User: How can a small helical protein grip a surface where exposed hydrophobic side chains lie among glutamines and lysines? That is the problem at this site on a TonB-dependent receptor from Tenacibaculum, facing an 84-residue minibinder.

The target, possibly one domain of the receptor: MFKKTPFFFLMIFSVALSAQISLKGKVYDEYLDPLPNVSIKSLQSTAATTSTSAGDFTLIIARKLPCIIQVSATGHKKEVIQIKSLDQELNIVLKELK

The starting binder: SEELIMAAFVVYYKAIAEEVGEKTGDEDIGMLYAFIFAKKFVEKKDELEEKYGGPASNDMLLDMLKWMAEYKKKLLELVEKALQ

Predicted starting complex, target first:
């Protein structure tokens, strides 16, 4: 009896790769200036990225909502954000530590 | 280890969302309580990393697991009170 186990594993990998979503947004300080080099991390996976010089970010995560992310930058209070839908880009304001 | 702490967080986060959603009949309230848990988890993890002088010692893992179980219980009790 012959089984095509390798083909089944390839199908599983293909499905897993196609089940990703992009979280896009921009990070600002309290003065609404873009913040570069901000850390954006999933609390539910190893997914992580950093913001650009313009404050933009794109985080690639598995397609499973709701998801929760941590947003942190040196000198600023960490923000924890729950994401329920992908209808809108994220706008995140970080407050300075006092 | 930090990997075990984060895995436990995912389990508790999901359990809180589901159990509160079932008790209240409202999935949005379940997600709200899970979000509260996630915010407190980040605060508590930072506190314990300071206490133990770095990430994810075995003693820190045990304290985090204990805290997560106790805080979930606290949240469920608050939900029960709100439903009375």
């Amino acid at each position: 009896m012959f089984k095509k186990t390798p083909f089944f594993f390839l199908m599983i990998f293909s499905v897993a790769l196609s089940a990703q979503i992009s979280l896009k947004g921009k990070v600002y300080d309290e003065y609404l200036d873009p913040l570069p080099n901000v850390s954006i991390k999933s609390l539910q996976s190893t997914a992580a990225t950093t913001s650009t010089s313009a404050g933009d970010f794109t985080l690639i995560i598995a397609r499973k909502l709701p998801c929760i992310i941590q947003v942190s930058a040196t000198g600023h209070k960490k923000e924890v954000i729950q994401i329920k839908s992908l209808d809108q880009e994220l706008n995140i304001v970080l407050k300075e530590l006092k | 280890s930090e990997e075990l702490i984060m895995a436990a967080f995912v389990v508790y986060y999901k359990a809180i969302a589901e159990e509160v959603g079932e008790k209240t009949g409202d999935e949005d309230i379940g997600m709200l309580y899970a979000f509260i848990f996630a915010k407190k988890f980040v605060e508590k993890k930072d506190e314990l990393e300071e206490k133990y002088g770095g990430p994810a010692s075995n003693d820190m893992l045990l304290d985090m697991l204990k805290w997560m179980a106790e805080y979930k219980k606290k949240l469920l009790e608050l939900v029960e009170k709100a439903l009375q």

Expert: It has to cover the greasy groups while accommodating their polar neighbours. All structures and binding outcomes here are computed, not measured.

At the start, the binder's first helix sets Met6 and Phe9 against target Leu43, Val10 against target Gln44, and Tyr13 against target Ile68. Its second helix lays Phe35, Ala38, Lys39 and Val42 across the target strands bearing Ile68, Val80, Ile81 and Gln82. On either side, binder Met31 meets target Pro66 and Lys84, and binder Asp46 pairs with target Lys78. Each round is compared with the incumbent, the best design so far.

User: Would L32D hurt how this binder sticks to the target?

Expert: Yes, it's predicted to hurt. Binder Leu32, on the second helix, has no lasting contact with the target, and with aspartate there the binder cannot be placed reliably. No lost contact of the leucine explains the result. The starting design remains the incumbent.

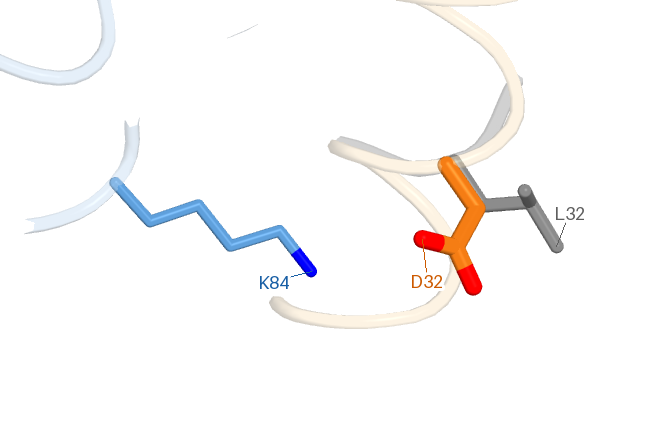
L32D is overlaid on the earlier design's pose near target Lys84, with the old side chain gray, the new one orange and target residues blue. Each close-up shows one of several predicted models, with close polar atoms joined by dashes; the discussion ignores those that don't recur across predictions.

User: Does the Y13N variant bind more tightly or more loosely than the incumbent?

Expert: More tightly, by prediction. Binder Tyr13, on the first helix, rests on target Ile68 and hydrogen-bonds to target Gln82, whereas asparagine only grazes target Gln44 and Ile68. The contacts don't account for the gain, though the bulky ring may hinder how the rest of the binder settles. Y13N is carried forward.

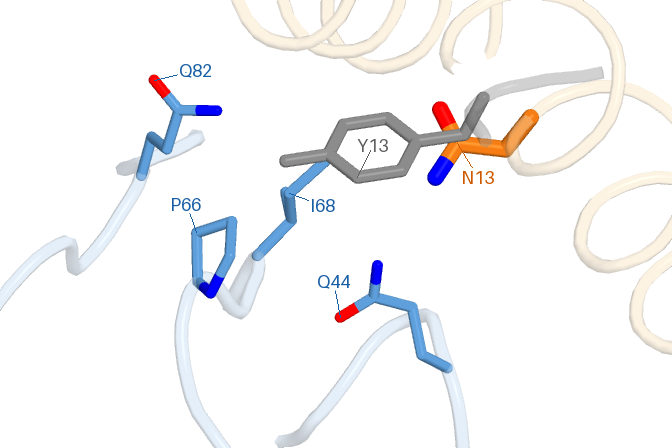
Y13N is shown with target Gln44, Pro66, Ile68 and Gln82.

User: What is the expected effect of F35R on binding?

Expert: It is expected to diminish binding greatly. Binder Phe35, on the second helix, covers target Val80, Ile81 and Gln82, while the arginine variant has no dependable placement. A flexible, charged side chain is probably a poor substitute for a flat ring on this largely hydrophobic patch. Phe35 stays.

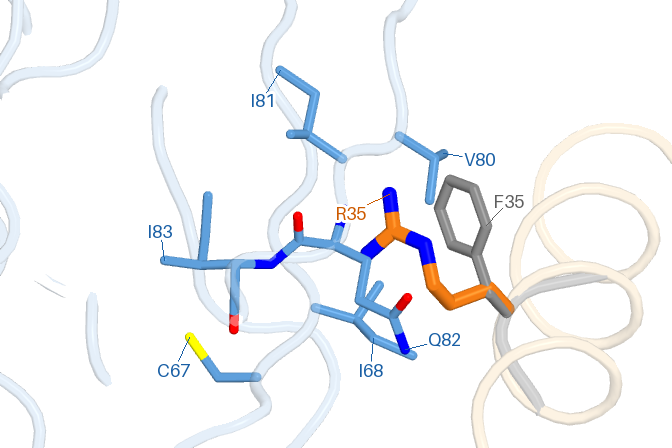
F35R is overlaid on the earlier design's pose, with target Ile68, Val80, Ile81 and Gln82.

User: So if I introduce F35Y, does binding go down?

Expert: No, predicted binding holds steady. Tyrosine covers the same three target residues and adds a hydrogen bond to the backbone of target Val80. That bond may only repay the cost of taking the hydroxyl out of water. The incumbent keeps phenylalanine.

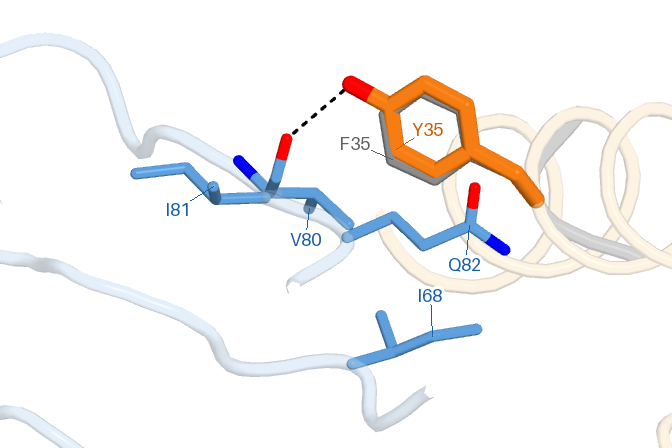
F35Y is shown against target Ile68, Val80, Ile81 and Gln82.

User: Would M31N hurt the binder's hold?

Expert: No, it's predicted to help a great deal. Binder Met31, on the second helix, touches target Pro66 and makes a backbone hydrogen bond with target Gln82. Asparagine keeps only the Pro66 contact, and binder Met6 also leaves target Leu43, so the contacts leave the gain unexplained. A small polar residue may simply suit this edge of the site. M31N joins the incumbent.

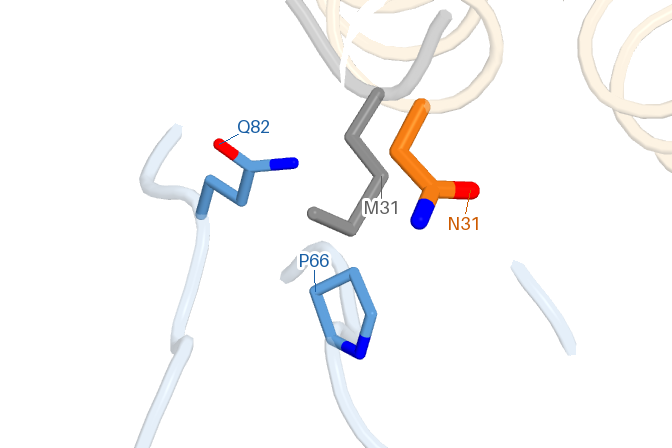
M31N is shown beside target Pro66 and Gln82.

User: On this incumbent, does L32D make binding tighter or looser?

Expert: Tighter, as modelled. Binder Leu32 still has no stable partner, but aspartate now forms a salt bridge with Lys84 in a target loop. The same edit was unfavorable before Y13N and M31N, so one or both presumably let the charges meet. An edit's value can depend on its background, and this time L32D is kept.

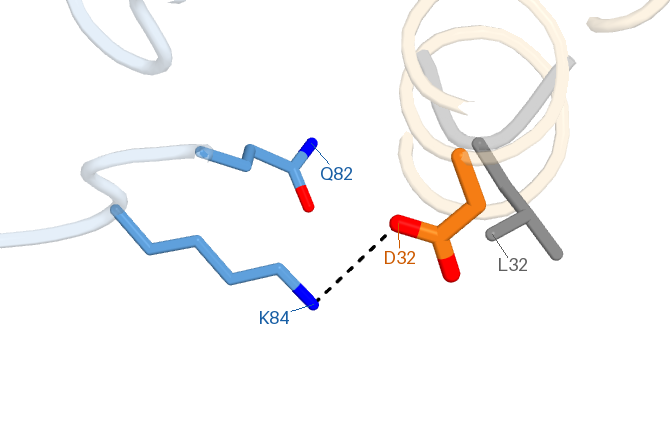
L32D is shown with target Gln82 and Lys84.

User: What effect should I expect from D32P?

Expert: A large drop in predicted binding. Binder Asp32's salt bridge to target Lys84 disappears, and proline makes no lasting contact in its place. Proline also lacks the backbone NH that helices use for hydrogen bonding, so it may disturb the second helix. Asp32 stays.

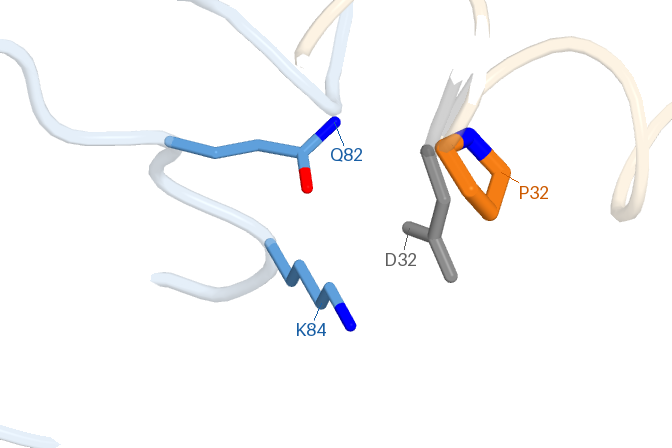
D32P is shown near target Gln82 and Lys84.

User: If I introduce D46S, does binding go down?

Expert: Yes, it's predicted to drop sharply. Binder Asp46, farther along the second helix, lies against target Lys78 and forms a salt bridge with it. Serine is shorter and neutral, and scarcely reaches that lysine. Losing the charge pair is the likely cause, and Asp46 is retained.

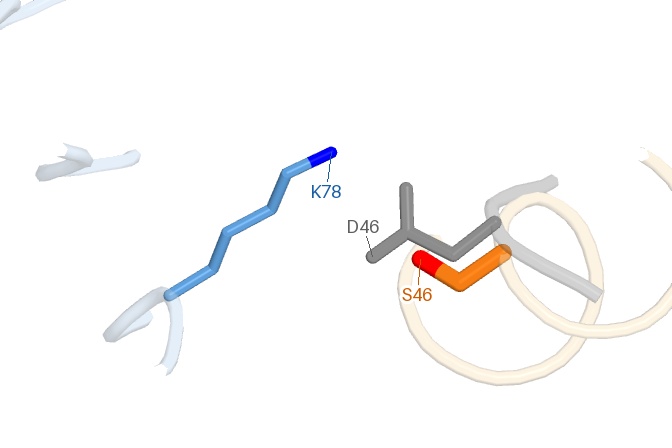
D46S is shown beside target Lys78.

User: Would V10T hurt binding?

Expert: No, the prediction shows no real effect. Binder Val10, on the first helix, sits against target Gln44, while the similarly shaped threonine just brushes target Leu43 and Gln44. Its hydroxyl seems to find nothing useful within reach. The incumbent is unchanged.

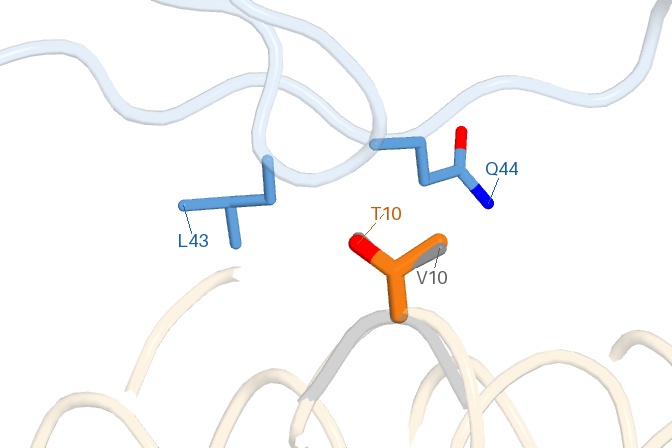
V10T is shown with target Leu43 and Gln44.

User: Does the V10Q variant hold the target more tightly or more loosely?

Expert: It is predicted to hold more tightly. Glutamine keeps valine's contact with target Gln44 and adds a hydrogen bond to the backbone of target Leu43. Loops often leave backbone groups free to pair, and glutamine plausibly has the reach that threonine lacks. V10Q is carried forward.

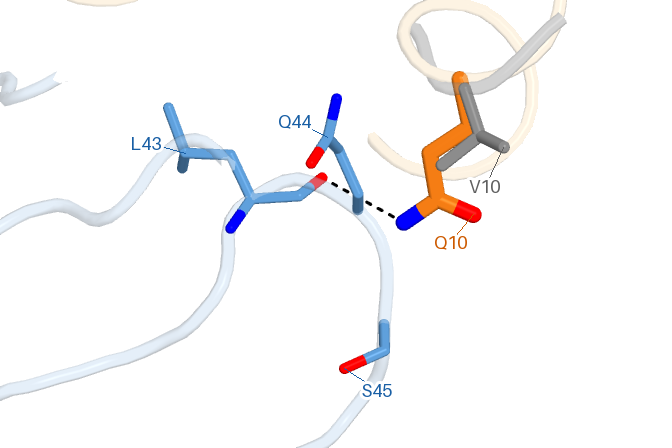
V10Q is shown along target Leu43, Gln44 and Ser45.

User: What is V42L expected to do?

Expert: It is expected to weaken binding severely. Binder Val42, on the second helix, rests on target Val80, and leucine touches target Leu43 and Gln70 as well. More contact need not mean a better fit: the longer side chain may crowd this spot and shift the helix. Val42 stays.

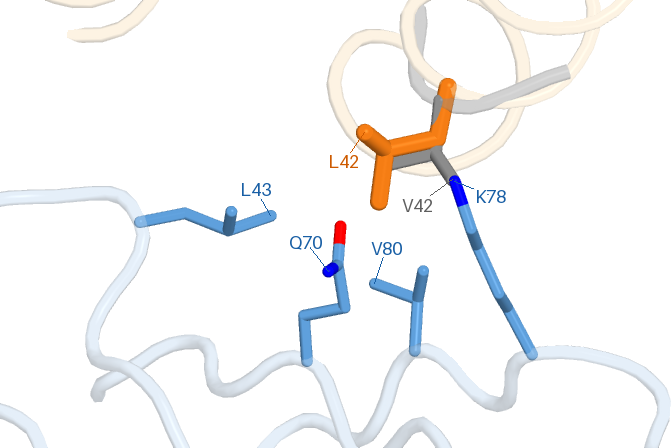
V42L is shown among target Leu43, Gln70, Lys78 and Val80.

User: And with N31V, does binding fall?

Expert: Yes, computed binding falls. Binder Asn31 and its valine replacement both lie against target Pro66, so the contacts don't distinguish them. Since methionine and valine both fare worse than asparagine, the position may prefer a polar side chain. Asn31 is retained.

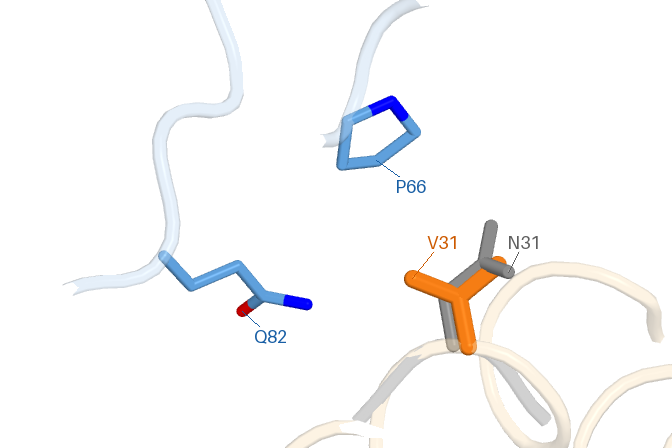
N31V is shown beside target Pro66 and Gln82.

User: Would F35V hurt how the binder sticks?

Expert: Yes, it's predicted to hurt badly. In the incumbent, binder Phe35 spans target Ile68, Val80, Ile81 and Gln82, of which valine reaches only Ile68 and Gln82. Binder Val42 picks up target Gln70, but binder Asp32 loses its salt bridge to target Lys84. Valine appears too small to cover the patch, with effects that spread beyond it. The edit is dropped.

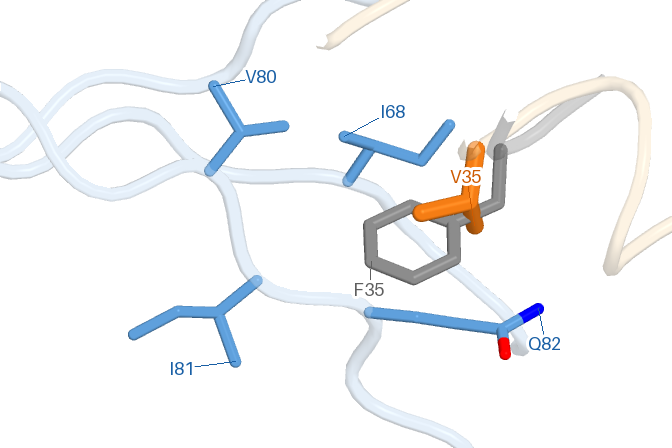
F35V is shown against target Ile68, Val80, Ile81 and Gln82.

User: Is the F9Q variant tighter or looser than the incumbent?

Expert: Far looser, by prediction. Binder Phe9, on the first helix, presses on target Leu43, which glutamine hardly meets. Binder Gln10 shifts its hydrogen bond from the backbone of target Leu43 to that of Ser45, and binder Asp32 gains one to target Gln82. These polar contacts apparently cannot replace hydrophobic cover for the leucine. Phe9 stays.

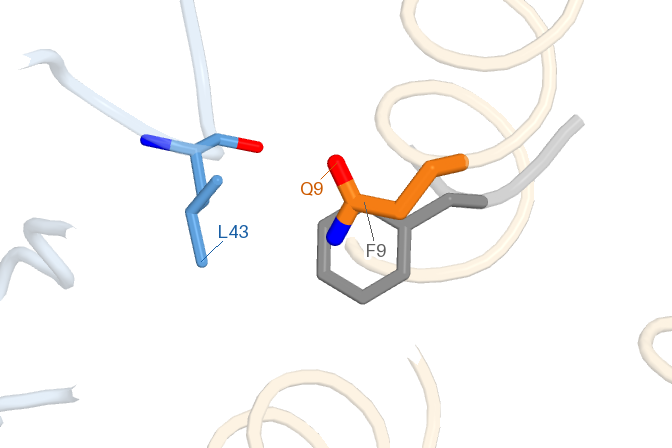
F9Q is shown next to target Leu43.

User: What is the expected effect of F35Q?

Expert: Binding is expected to be much weaker. Glutamine hydrogen-bonds to the backbone of target Val80 and still lies against target Gln82, but gives up the ring's packing with target Ile68, Val80 and Ile81. Tyrosine bonds to the same backbone without penalty, which suggests that the ring is what matters. The binder keeps Phe35.

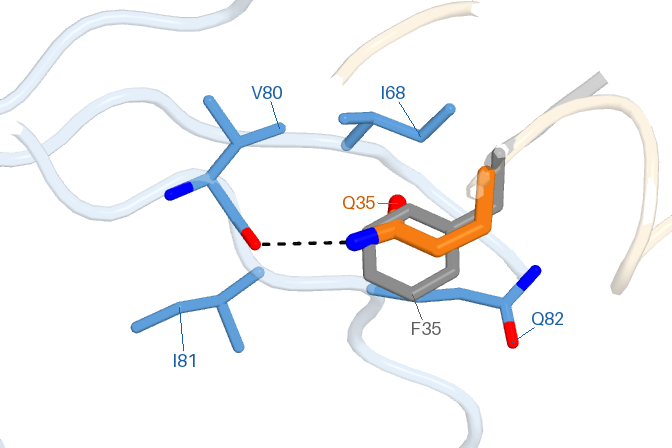
F35Q is shown with target Ile68, Val80, Ile81 and Gln82.

User: So if I introduce Q10F, does binding go down?

Expert: Yes, modelled binding drops steeply. Phenylalanine still contacts target Gln44 but cannot make glutamine's hydrogen bond to the backbone of target Leu43. A new bond from binder Asp32 to target Gln82 does not rescue it. The ring's bulk may add to the cost beside this polar loop. The binder keeps Gln10.

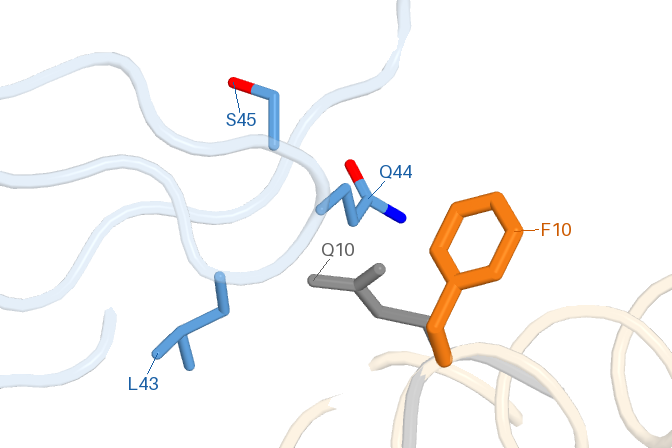
Q10F is shown along target Leu43, Gln44 and Ser45.

User: Would F9L hurt the interaction?

Expert: Yes, it's predicted to hurt. Leucine preserves the contact with target Leu43, but binder Gln10 loses its bond to that residue's backbone. Binder Gln10, Asp32 and Val42 gain contacts with target Ser45, Gln82 and Gln70 respectively, hinting at a shifted fit. The loss is milder than with F9Q, so hydrophobicity probably supplies part of what the ring offers. Phe9 is retained.

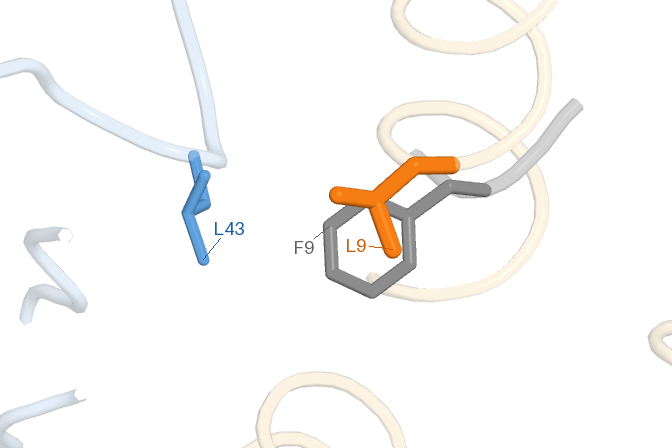
F9L is shown next to target Leu43.

User: Does the D46E variant bind more tightly or more loosely?

Expert: Neither; it is predicted to bind about as well. Like binder Asp46, glutamate lies against target Lys78 and forms the salt bridge. Set beside the serine result, this suggests that charge matters more than length here. The incumbent keeps Asp46.

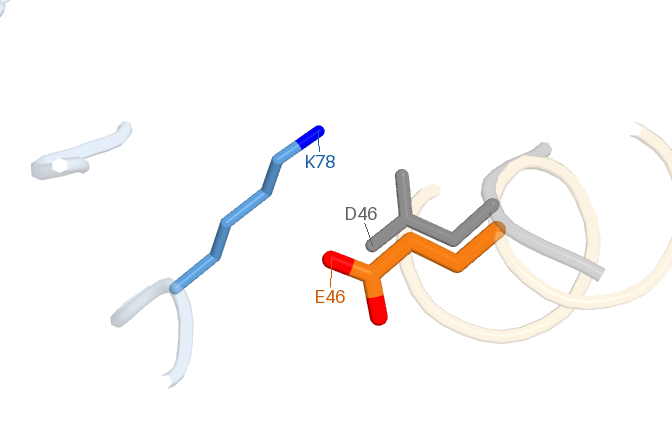
D46E is shown beside target Lys78.

User: Which design comes out best overall?

Expert: The one carrying V10Q, Y13N, M31N and L32D. It is predicted to bind far better than the start, and its interface is modelled with confidence.

Its sequence: SEELIMAAFQVYNKAIAEEVGEKTGDEDIGNDYAFIFAKKFVEKKDELEEKYGGPASNDMLLDMLKWMAEYKKKLLELVEKALQ

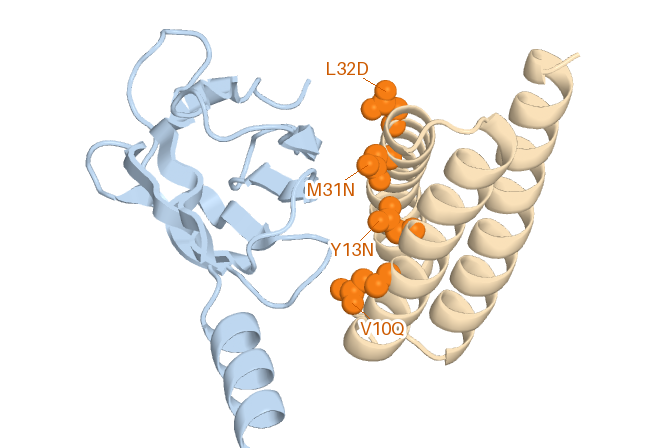
The whole final complex is shown with the target pale blue, the binder pale orange and the side chains that differ from the start as orange spheres.

User: What does this target want from a binder?

Expert: The predictions favor a closely fitted hydrophobic centre. That means an aromatic ring, phenylalanine or tyrosine, at binder position 35 over the target strands, phenylalanine at position 9 against target Leu43, and a compact valine at position 42 on target Val80. Binder Ala38 and Lys39 also touch the strands, but their preferences are untested.

Around that centre they favor polar partners. Either acid serves at binder position 46 opposite target Lys78, and aspartate at position 32 pairs with target Lys84 in the design that has asparagines at 13 and 31. Binder Gln10 reaches the backbone of target Leu43, binder Asn31 sits on target Pro66, and in the final model binder Asn13 hydrogen-bonds to target Gln44.

On the binder, they disfavor removing the rings at 9 and 35, losing the charge at 46, and placing proline at 32, leucine at 42, aromatic bulk at 10 or 13, or hydrophobic side chains at 31. Extra contacts alone do not improve predicted binding here; each side chain needs the size and chemistry to match the patch it faces.